# Side-chain swaps in a minibinder against RimM

Target, ribosome maturation factor RimM from an Acholeplasmataceae bacterium: MENYLIGKIMNTHGVKGELLVKPLTDFDRFVKDKEVFTLEPFIKFKIKKVRHHNKGLLVSFYDYDNINLVVNLKGLLLYTNEKPTLLEDEYHFNELIGLEVYNQDNILRGIVKEVIEVPQGHLLRIEVGETLKLVPFNKQFVKEVKDNHLIINEIEGLL

Starting design, an 83-residue minibinder: QNNFFPSSSSKRQKLMVAAFKKMLKIQKKVEKGISKEELDKALDELEEEYPFFFPMLFAMLMISLGEEPKPPKNGIVRRNFFQ

This is the structural model for those sequences.
């Protein structure tokens, strides 16, 4: 069973067992009731609560509800056994260029002209009429990718 | 008033949309003429308010303002999961 690195415990936060965690992968890994663990020492946790903080996530674990139970966890790496879905969400960039772009109402909006690398992922540059628009290539904005088209979640101002 | 990453996928989606809309407001101000000082302040505020989304939003803004885009390094792209 493979161990996937997902974060690092940076510090304690408050006195009720919250930990400031720097995520080292996408944010869907830190979800209530998901199991995570450290490796050295091996300690298994179940996530009780996740909330935002300016420099990361505030994570608490079931059965670890005060600072005295978590103070020694600072600096430890967090892992999951949960297999990422990389193959389903991976594409050669040439597969994306030329795709027709439809919105959630199945209205044709444009054509993918370029794929651009940015921190944390990629953008699609889409020709919409005589303009070029940028759409983050993620599950929030790109709902489906098919052989000859893709479907976006078009919010106001996106296109 | 803390607009950082929430625990549910619905709240994460709303947070991403809010962050994107704030980036679009900055872009409009730049198009109308913004001082470097005002831009730096707006970017600092964007980073403080939406730290997880900021690197991508900053890159989007810079590309929209004329920064040369970078092609995918390895030819493989991934549709990242944001909730």
């Amino acid at each position: 069973m493979e161990n996937y690195l997902i974060g690092k415990i940076m510090n304690t936060h408050g006195v009720k067992g919250e930990l400031l965690v720097k995520p080292l992968t996408d944010f869907d890994r830190f979800v209530k009731d998901k199991e995570v663990f450290t490796l050295e020492p091996f300690i298994k946790f179940k996530i009780k609560k996740v909330r935002h903080h300016n420099k990361g996530l505030l994570v608490s674990f079931y059965d670890y509800d005060n600072i005295n139970l978590v103070v020694n966890l600072k600096g430890l790496l967090l892992y999951t056994n949960e297999k990422p879905t990389l193959l389903e969400d991976e594409y050669h960039f040439n597969e994306l260029i030329g795709l027709e772009v439809y919105n959630q109402d199945n209205i044709l909006r444009g054509i993918v002209k370029e794929v651009i690398e940015v921190p944390q992922g990629h953008l699609l540059r889409i020709e919409v009429g005589e303009t070029l628009k940028l759409v983050p290539f993620n599950k929030q904005f790109v709902k489906e990718v098919k052989d000859n088209h893709l479907i976006i979640n078009e919010i106001e101002g996106l296109l | 008033q803390n607009n950082f990453f929430p625990s549910s996928s619905s709240k994460r989606q709303k947070l991403m949309v809010a962050a994107f809309k704030k980036m679009l407001k900055i872009q409009k101000k730049v198009e109308k003429g913004i001082s470097k000082e005002e831009l730096d302040k707006a970017l600092d505020e964007l980073e403080e308010e939406y730290p997880f989304f900021f690197p991508m939003l900053f890159a989007m803004l810079m590309i929209s303002l004329g920064e040369e885009p970078k092609p995918p390094k390895n030819g493989i792209v991934r549709r990242n999961f944001f909730q």

The site includes a largely nonpolar surface formed by target I116, V118, L123, L134, P136, F141 and I155, which the binder's first and third helices cover. A binder loop and short strand continue past target E117 and along D89 to F93, making backbone hydrogen bonds. All structures and binding outcomes here are predicted, and none is measured.

Swaps always refer to binder positions. Each mutant is built on the running best, initially the starting design, and compared with it.

## 1. Q13K/M56L

Predicted affinity following Q13K/M56L turns out essentially unchanged. Binder K13 keeps the glutamine's contact with target Q140 but sits near the like charge of K143. In the third helix, leucine rests on target P136, one of several residues that methionine only grazes. Neither swap is kept.

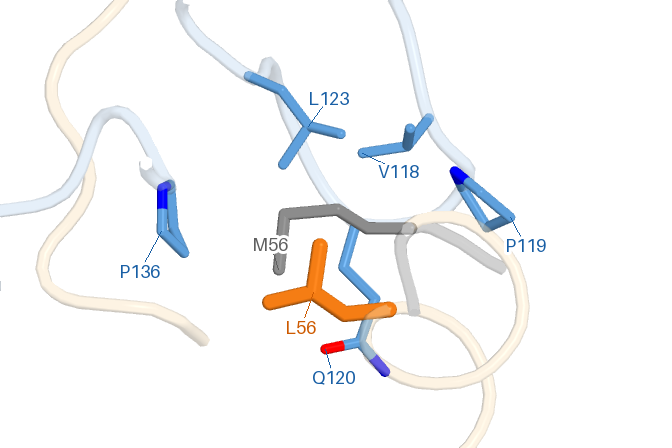
M56L beside target V118, L123 and P136, with the old side chain gray, the new one orange and target residues blue. Throughout, dashed lines are the polar contacts of just the one model drawn; the discussion ignores those that don't recur across predictions.

## 2. K70V/N80Y

K70V/N80Y seems to leave modelled affinity intact. Binder loop position 70 bonds to target E117 backbone to backbone, which valine also does. Tyrosine at 80 trades hydrogen bonds to the backbone of target Q120 and K139 for packing against L87 and K139, possibly an even exchange.

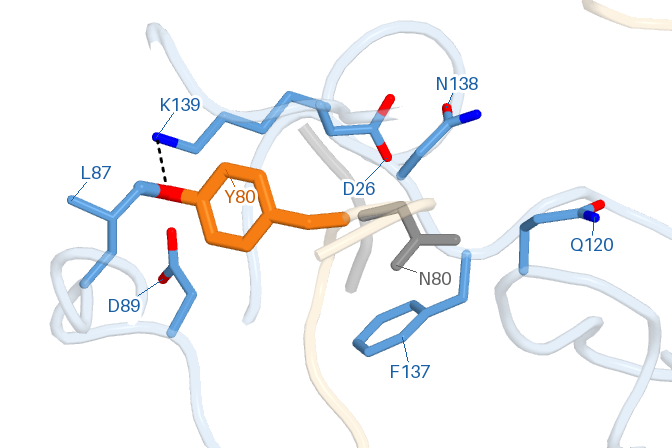
N80Y with target L87, Q120 and K139.

## 3. S7E/L24F

Against the running best, the S7E/L24F mutant ties on predicted affinity. Binder loop position 7, previously without a stable partner, now hydrogen-bonds to target T25 and D26 and forms a salt bridge with R29. Binder F24 reaches target L158 as well as G157, while binder F20 loses its contact with L158. The added contacts bring no net benefit.

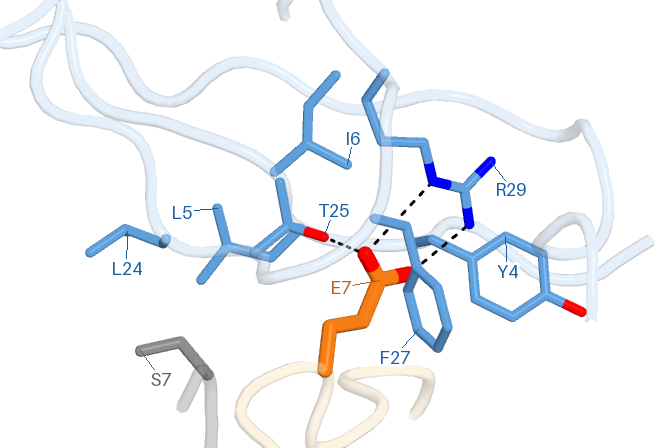
S7E with target Y4, T25, F27 and R29, the old binder overlaid on the new pose.

## 4. F5Y/E48F/I63L

With F5Y/E48F/I63L in place, the target is predicted to be engaged about as well as by the running best. Tyrosine brings loop position 5 against target V50, R51 and L57, while binder position 48 still has no lasting contact. Leucine at 63 meets target I116 and L134 just as isoleucine does, consistent with their similar size and aliphatic character.

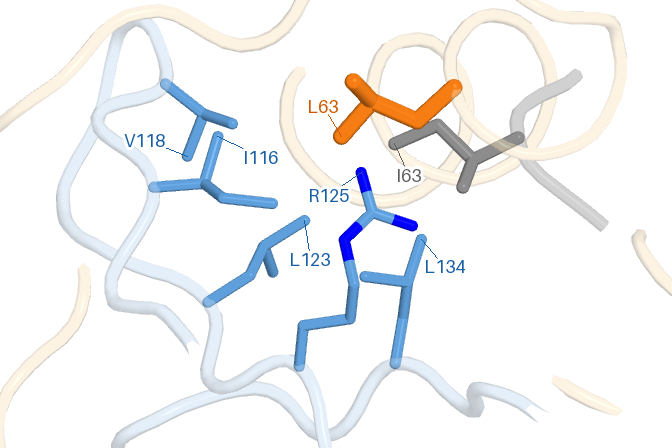
I63L with target I116 and L134.

## 5. P69Q/F82L

Introducing P69Q/F82L gives a decline in predicted binding. Glutamine retains the proline's contact with target I116, but may leave the binder loop less rigid. Leucine at 82 gives up the ring's packing against target F27 and makes a backbone hydrogen bond to target N138. Either swap could be responsible, and both are dropped.

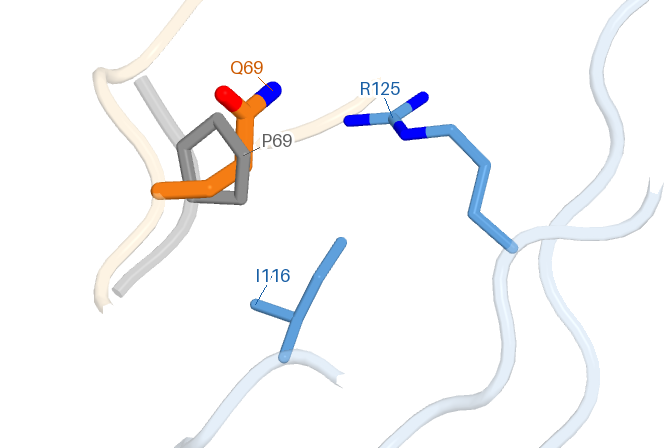
P69Q with target I116 and R125, the old binder overlaid on the new pose.

## 6. M56R/R79K

Modelled engagement of the target by the M56R/R79K mutant wanes. Binder R56 hydrogen-bonds to target Q120 but brings a charge next to a mostly nonpolar patch, which may be costly. Lysine at 79 stays against target D89, yet loses the arginine's salt bridge to it and its hydrogen bond to the target K143 backbone. The two effects cannot be separated.

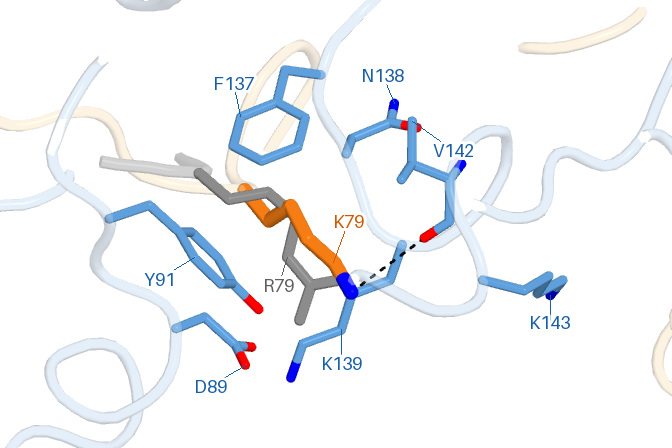
R79K with target D89, F137, V142 and K143.

## 7. F4Y/N80F

Computed affinity following F4Y/N80F turns out about the same. Neither ring at binder position 4 settles on the target. Phenylalanine at 80 lies against target F27 and gives up the hydrogen bonds to Q120 and K139, again suggesting that this loop position accepts an aromatic residue. The starting design remains the running best.

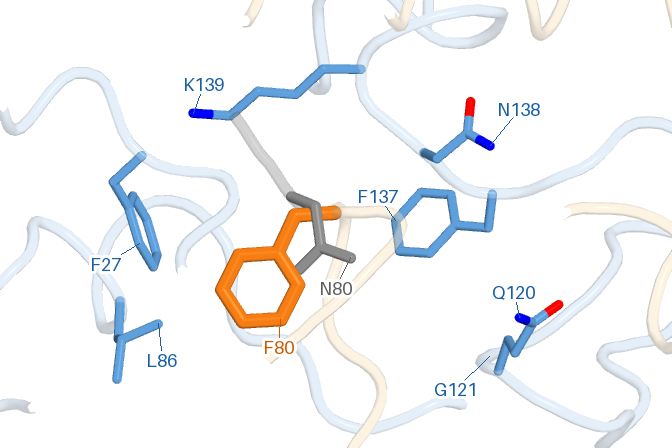
N80F with target F27, Q120 and K139.

## 8. M56F/I76F

M56F/I76F seems to enhance predicted affinity. Where methionine only brushes the surface, binder F56 packs against target V118, L123 and P136 and adds a backbone hydrogen bond to Q120. A broad, rigid ring plausibly fills this nonpolar patch better than methionine, leucine or arginine. On the binder strand, position 76 moves from target E90 and H92 to Y91 and H92. Either swap may contribute, and both enter the new running best.

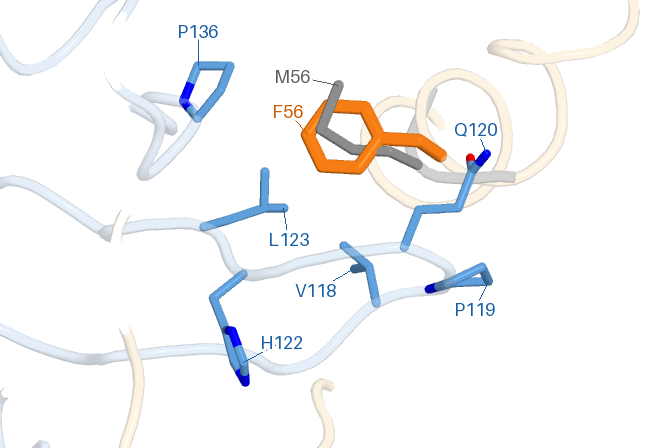
M56F with target V118, Q120, L123 and P136.

## 9. S9N/I63Y

Against the running best, the S9N/I63Y mutant loses heavily on predicted affinity. Asparagine at 9, in the first helix, lacks the serine's hydrogen bonds to target D26 and D28. Tyrosine at 63 keeps target I116 but exchanges L134 for V118. Its large, polar-tipped ring may fit poorly where isoleucine and leucine both sit comfortably.

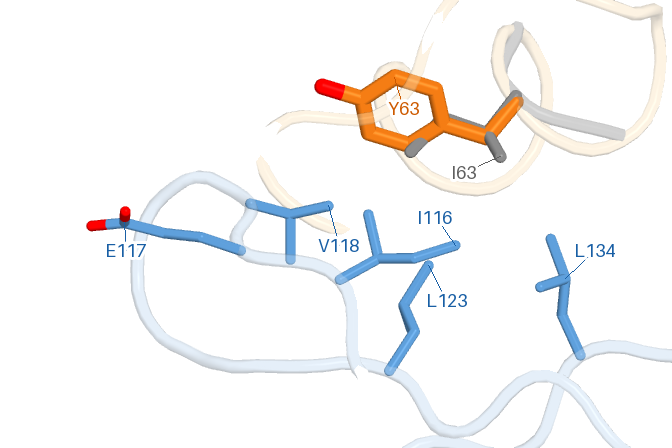
I63Y with target I116, V118 and L134, the old binder overlaid on the new pose.

## 10. S9N/F53V

With S9N/F53V in place, modelled engagement matches that of the running best. Binder position 9 again loses its hydrogen bonds, and position 53 only skims target Q120 with either side chain. Because S9N is tolerated here, I63Y becomes the likelier cause of the previous loss. Neither swap is kept.

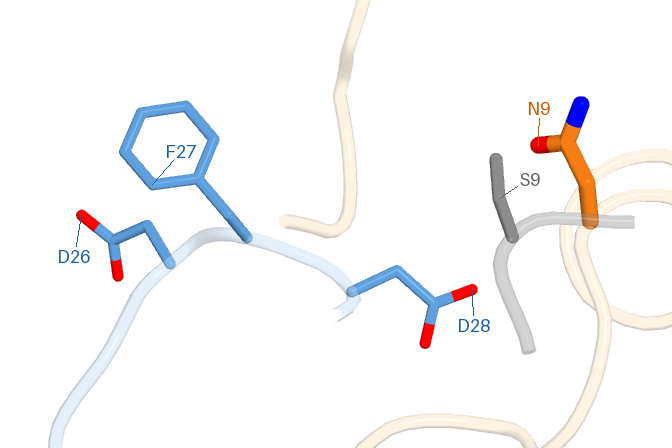
S9N with target D26, F27 and D28.

## 11. F76S/V77G

Introducing F76S/V77G brings a decline in computed binding. Serine at 76 hydrogen-bonds to target E90 and touches F27, but leaves Y91 and H92. Glycine at 77 preserves the backbone bond to target Y91 while losing the valine's packing on H122 and F137. Backbone pairing alone appears insufficient, and glycine may also loosen the binder strand.

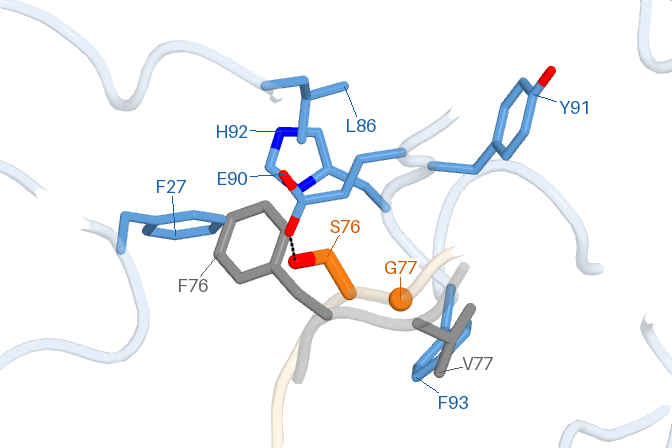
F76S/V77G with target E90, Y91 and H92, the old binder overlaid on the new pose.

## 12. N2S/K11Q/R79M

Predicted engagement by the N2S/K11Q/R79M mutant falls sharply. Binder positions 2 and 11 have little or no target contact before or after. Methionine at 79 keeps the arginine's packing and reaches target V145, but cannot form the salt bridge to D89 or the side-chain hydrogen bonds to the V142 and K143 backbone. The pose also shifts, so the loss cannot be assigned to those bonds alone.

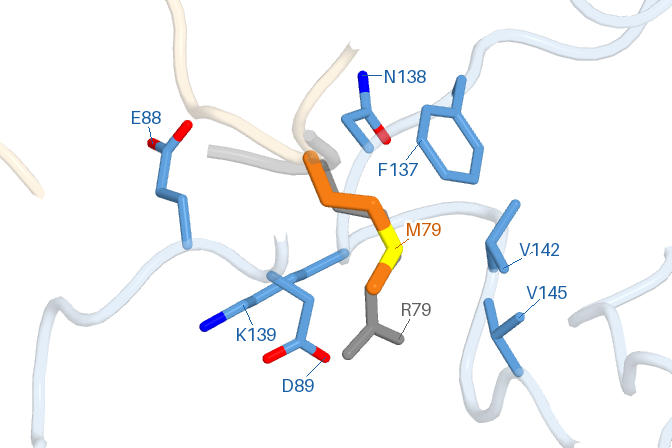
R79M with target D89, F137, V142 and V145.

## 13. I63Y/N80H

Modelled affinity following I63Y/N80H turns out far lower. Histidine at 80 keeps target F27 and exchanges D26 for K139. Tyrosine at 63 once more leaves target L134 for V118. Large losses with two different partner swaps make I63Y the probable cause, although it is not tested alone.

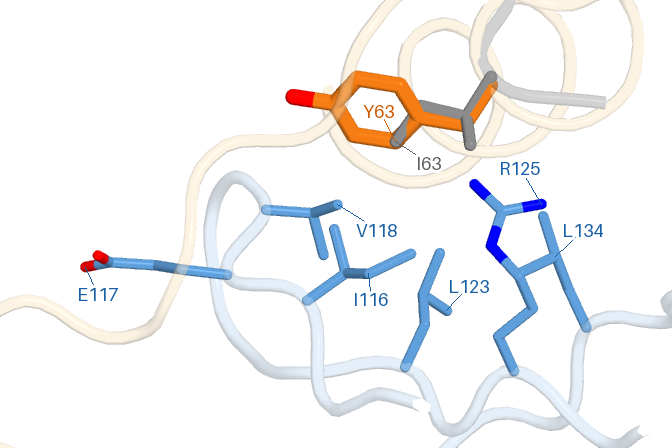
I63Y with target I116, V118, L123 and L134, the old binder overlaid on the new pose.

## 14. F56M/F81Y

F56M/F81Y seems to diminish predicted affinity. The restored methionine holds target P136 but loses the packing on V118 and L123 and the backbone bond to Q120. Binder Y81 contacts target P84 in place of a backbone bond to D26. The result supports a role for the ring at 56, though F81Y may share in the loss.

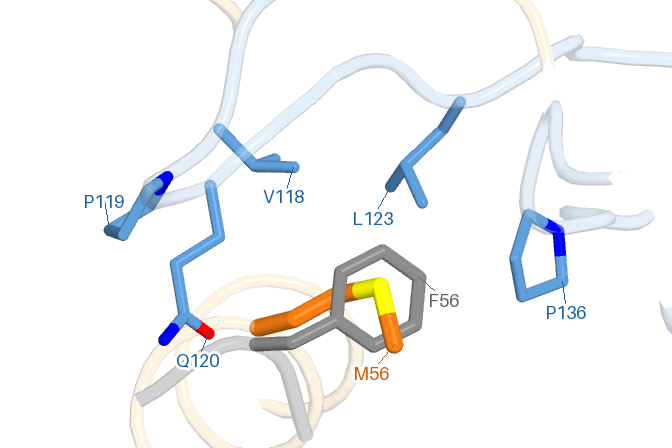
F56M with target V118, L123 and P136, the old binder overlaid on the new pose.

## 15. V17L/R79L

Against the running best, the V17L/R79L mutant wins on computed affinity. The pose shifts, and position 17 in the first helix moves from polar target Q140 to nonpolar I155, a natural partner for leucine. Binder L79 loses the salt bridge to target D89 but regains a backbone bond to it, and packs against F137, N138, K139 and V142.

The salt bridge is therefore dispensable in this setting. Methionine at 79 makes similar contacts in a far poorer mutant, so these contacts do not explain the difference, and the partner swaps may matter. Both swaps are carried forward.

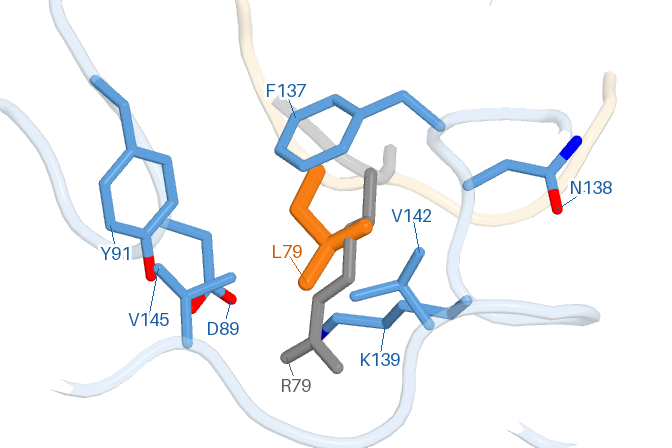
R79L with target D89, F137, K139 and V142, the old binder overlaid on the new pose.

## 16. M16F/G75A/N80Y

With M16F/G75A/N80Y in place, the target is predicted to be engaged better than by the running best. Binder F16 lies against target Q140 and F141, where methionine in the preceding pose hardly reaches Q140. Alanine at 75 keeps the backbone bond to target F93 and adds packing on H92. Position 80 retains its backbone bond to target K139. Fuller packing may explain the gain, but no swap is isolated, and all three join the running best.

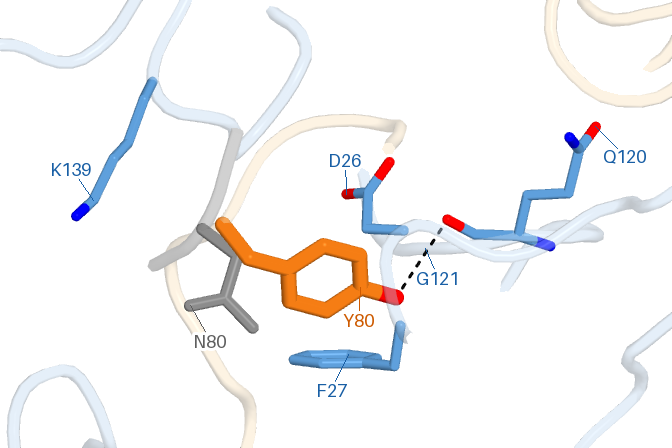
N80Y with target F27, Q120 and K139, the old binder overlaid on the new pose.

## 17. K70T/N74Y

Introducing K70T/N74Y gives a decline in expected binding. Threonine preserves the backbone bond to target E117, and binder loop position 74 stays marginal to the interface. Elsewhere, binder F56 loses its packing and backbone bond with target Q120. The effect may be indirect, as contacts at the swapped positions do not account for it.

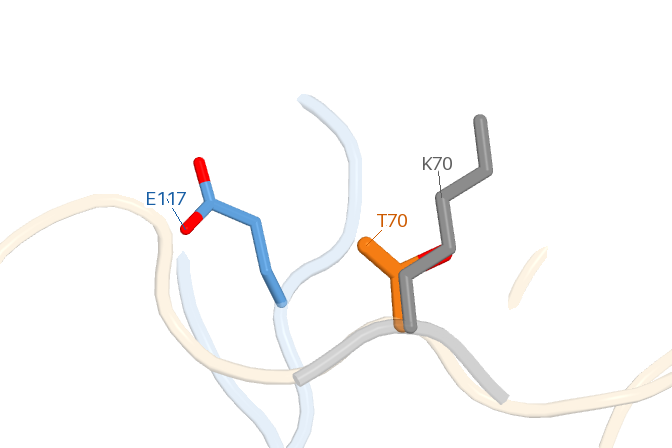
K70T with target E117, the old binder overlaid on the new pose.

## 18. F20I/N74Y

Modelled engagement by the F20I/N74Y mutant persists about unchanged. The smaller isoleucine keeps target F141 but loses P136, I155 and L158. Binder F16 and L24 take up those contacts, which may compensate. Binder Y74 again only grazes the target. Its tolerance here points tentatively to K70T in the previous mutant, although valine at 70 is tolerated in mutant 2. Neither swap is kept.

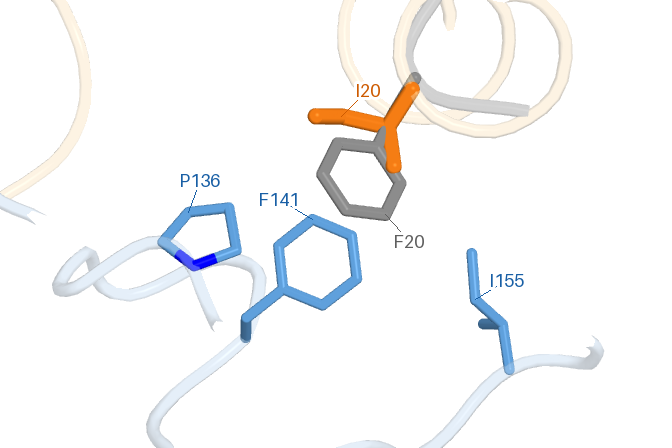
F20I with target P136, F141 and I155, the old binder overlaid on the new pose.

## The final design

The overall best is mutant 16, which carries M16F/V17L/M56F/G75A/I76F/R79L/N80Y. It is predicted to bind far better than the starting design, and its interface is modelled with confidence.

Final sequence: QNNFFPSSSSKRQKLFLAAFKKMLKIQKKVEKGISKEELDKALDELEEEYPFFFPFLFAMLMISLGEEPKPPKNAFVRLYFFQ

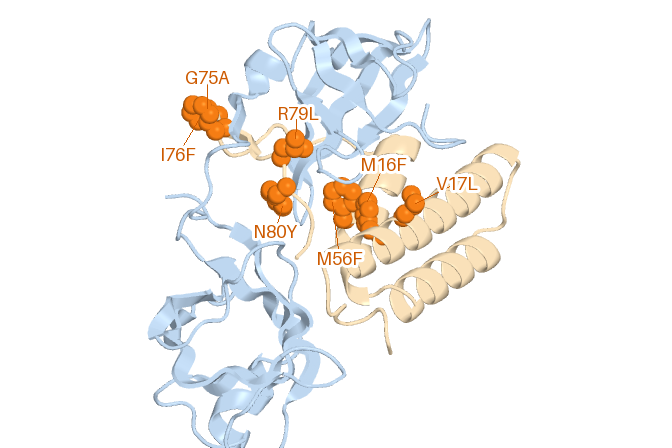
The final complex, with the target pale blue, the binder pale orange and side chains that differ from the start as orange spheres.

## What RimM wants from a binder

The predictions favor well-fitted nonpolar side chains on the two contacting helices. Phenylalanine at binder position 56, over target V118, L123 and P136, has the best support, since mutants improve when it arrives and decline when it leaves. Binder M60 and a branched aliphatic residue at 63 extend that packing to target L134 and I116. On the first helix, hydrophobic residues at 16, 17, 20 and 24 face the target surface around F141 and I155, and position 20 tolerates isoleucine when its neighbors cover the gap.

Along the loop and strand, the favored designs pair the backbone of binder positions 70, 75, 77 and 79 with target E117, F93, Y91 and D89. Binder A75, F76, V77 and L79 add side-chain packing around these bonds. Because every swap arrives with others, these preferences remain inferences.

The predictions argue most strongly against tyrosine at 63. They also disfavor mutants that put arginine at 56, strip the side chains from 76 and 77, or replace P69 and F82 together. Lysine and methionine at 79 and threonine at 70 appear only in poorer mutants, and extra contacts from the binder's N-terminal loop bring no evident predicted gain.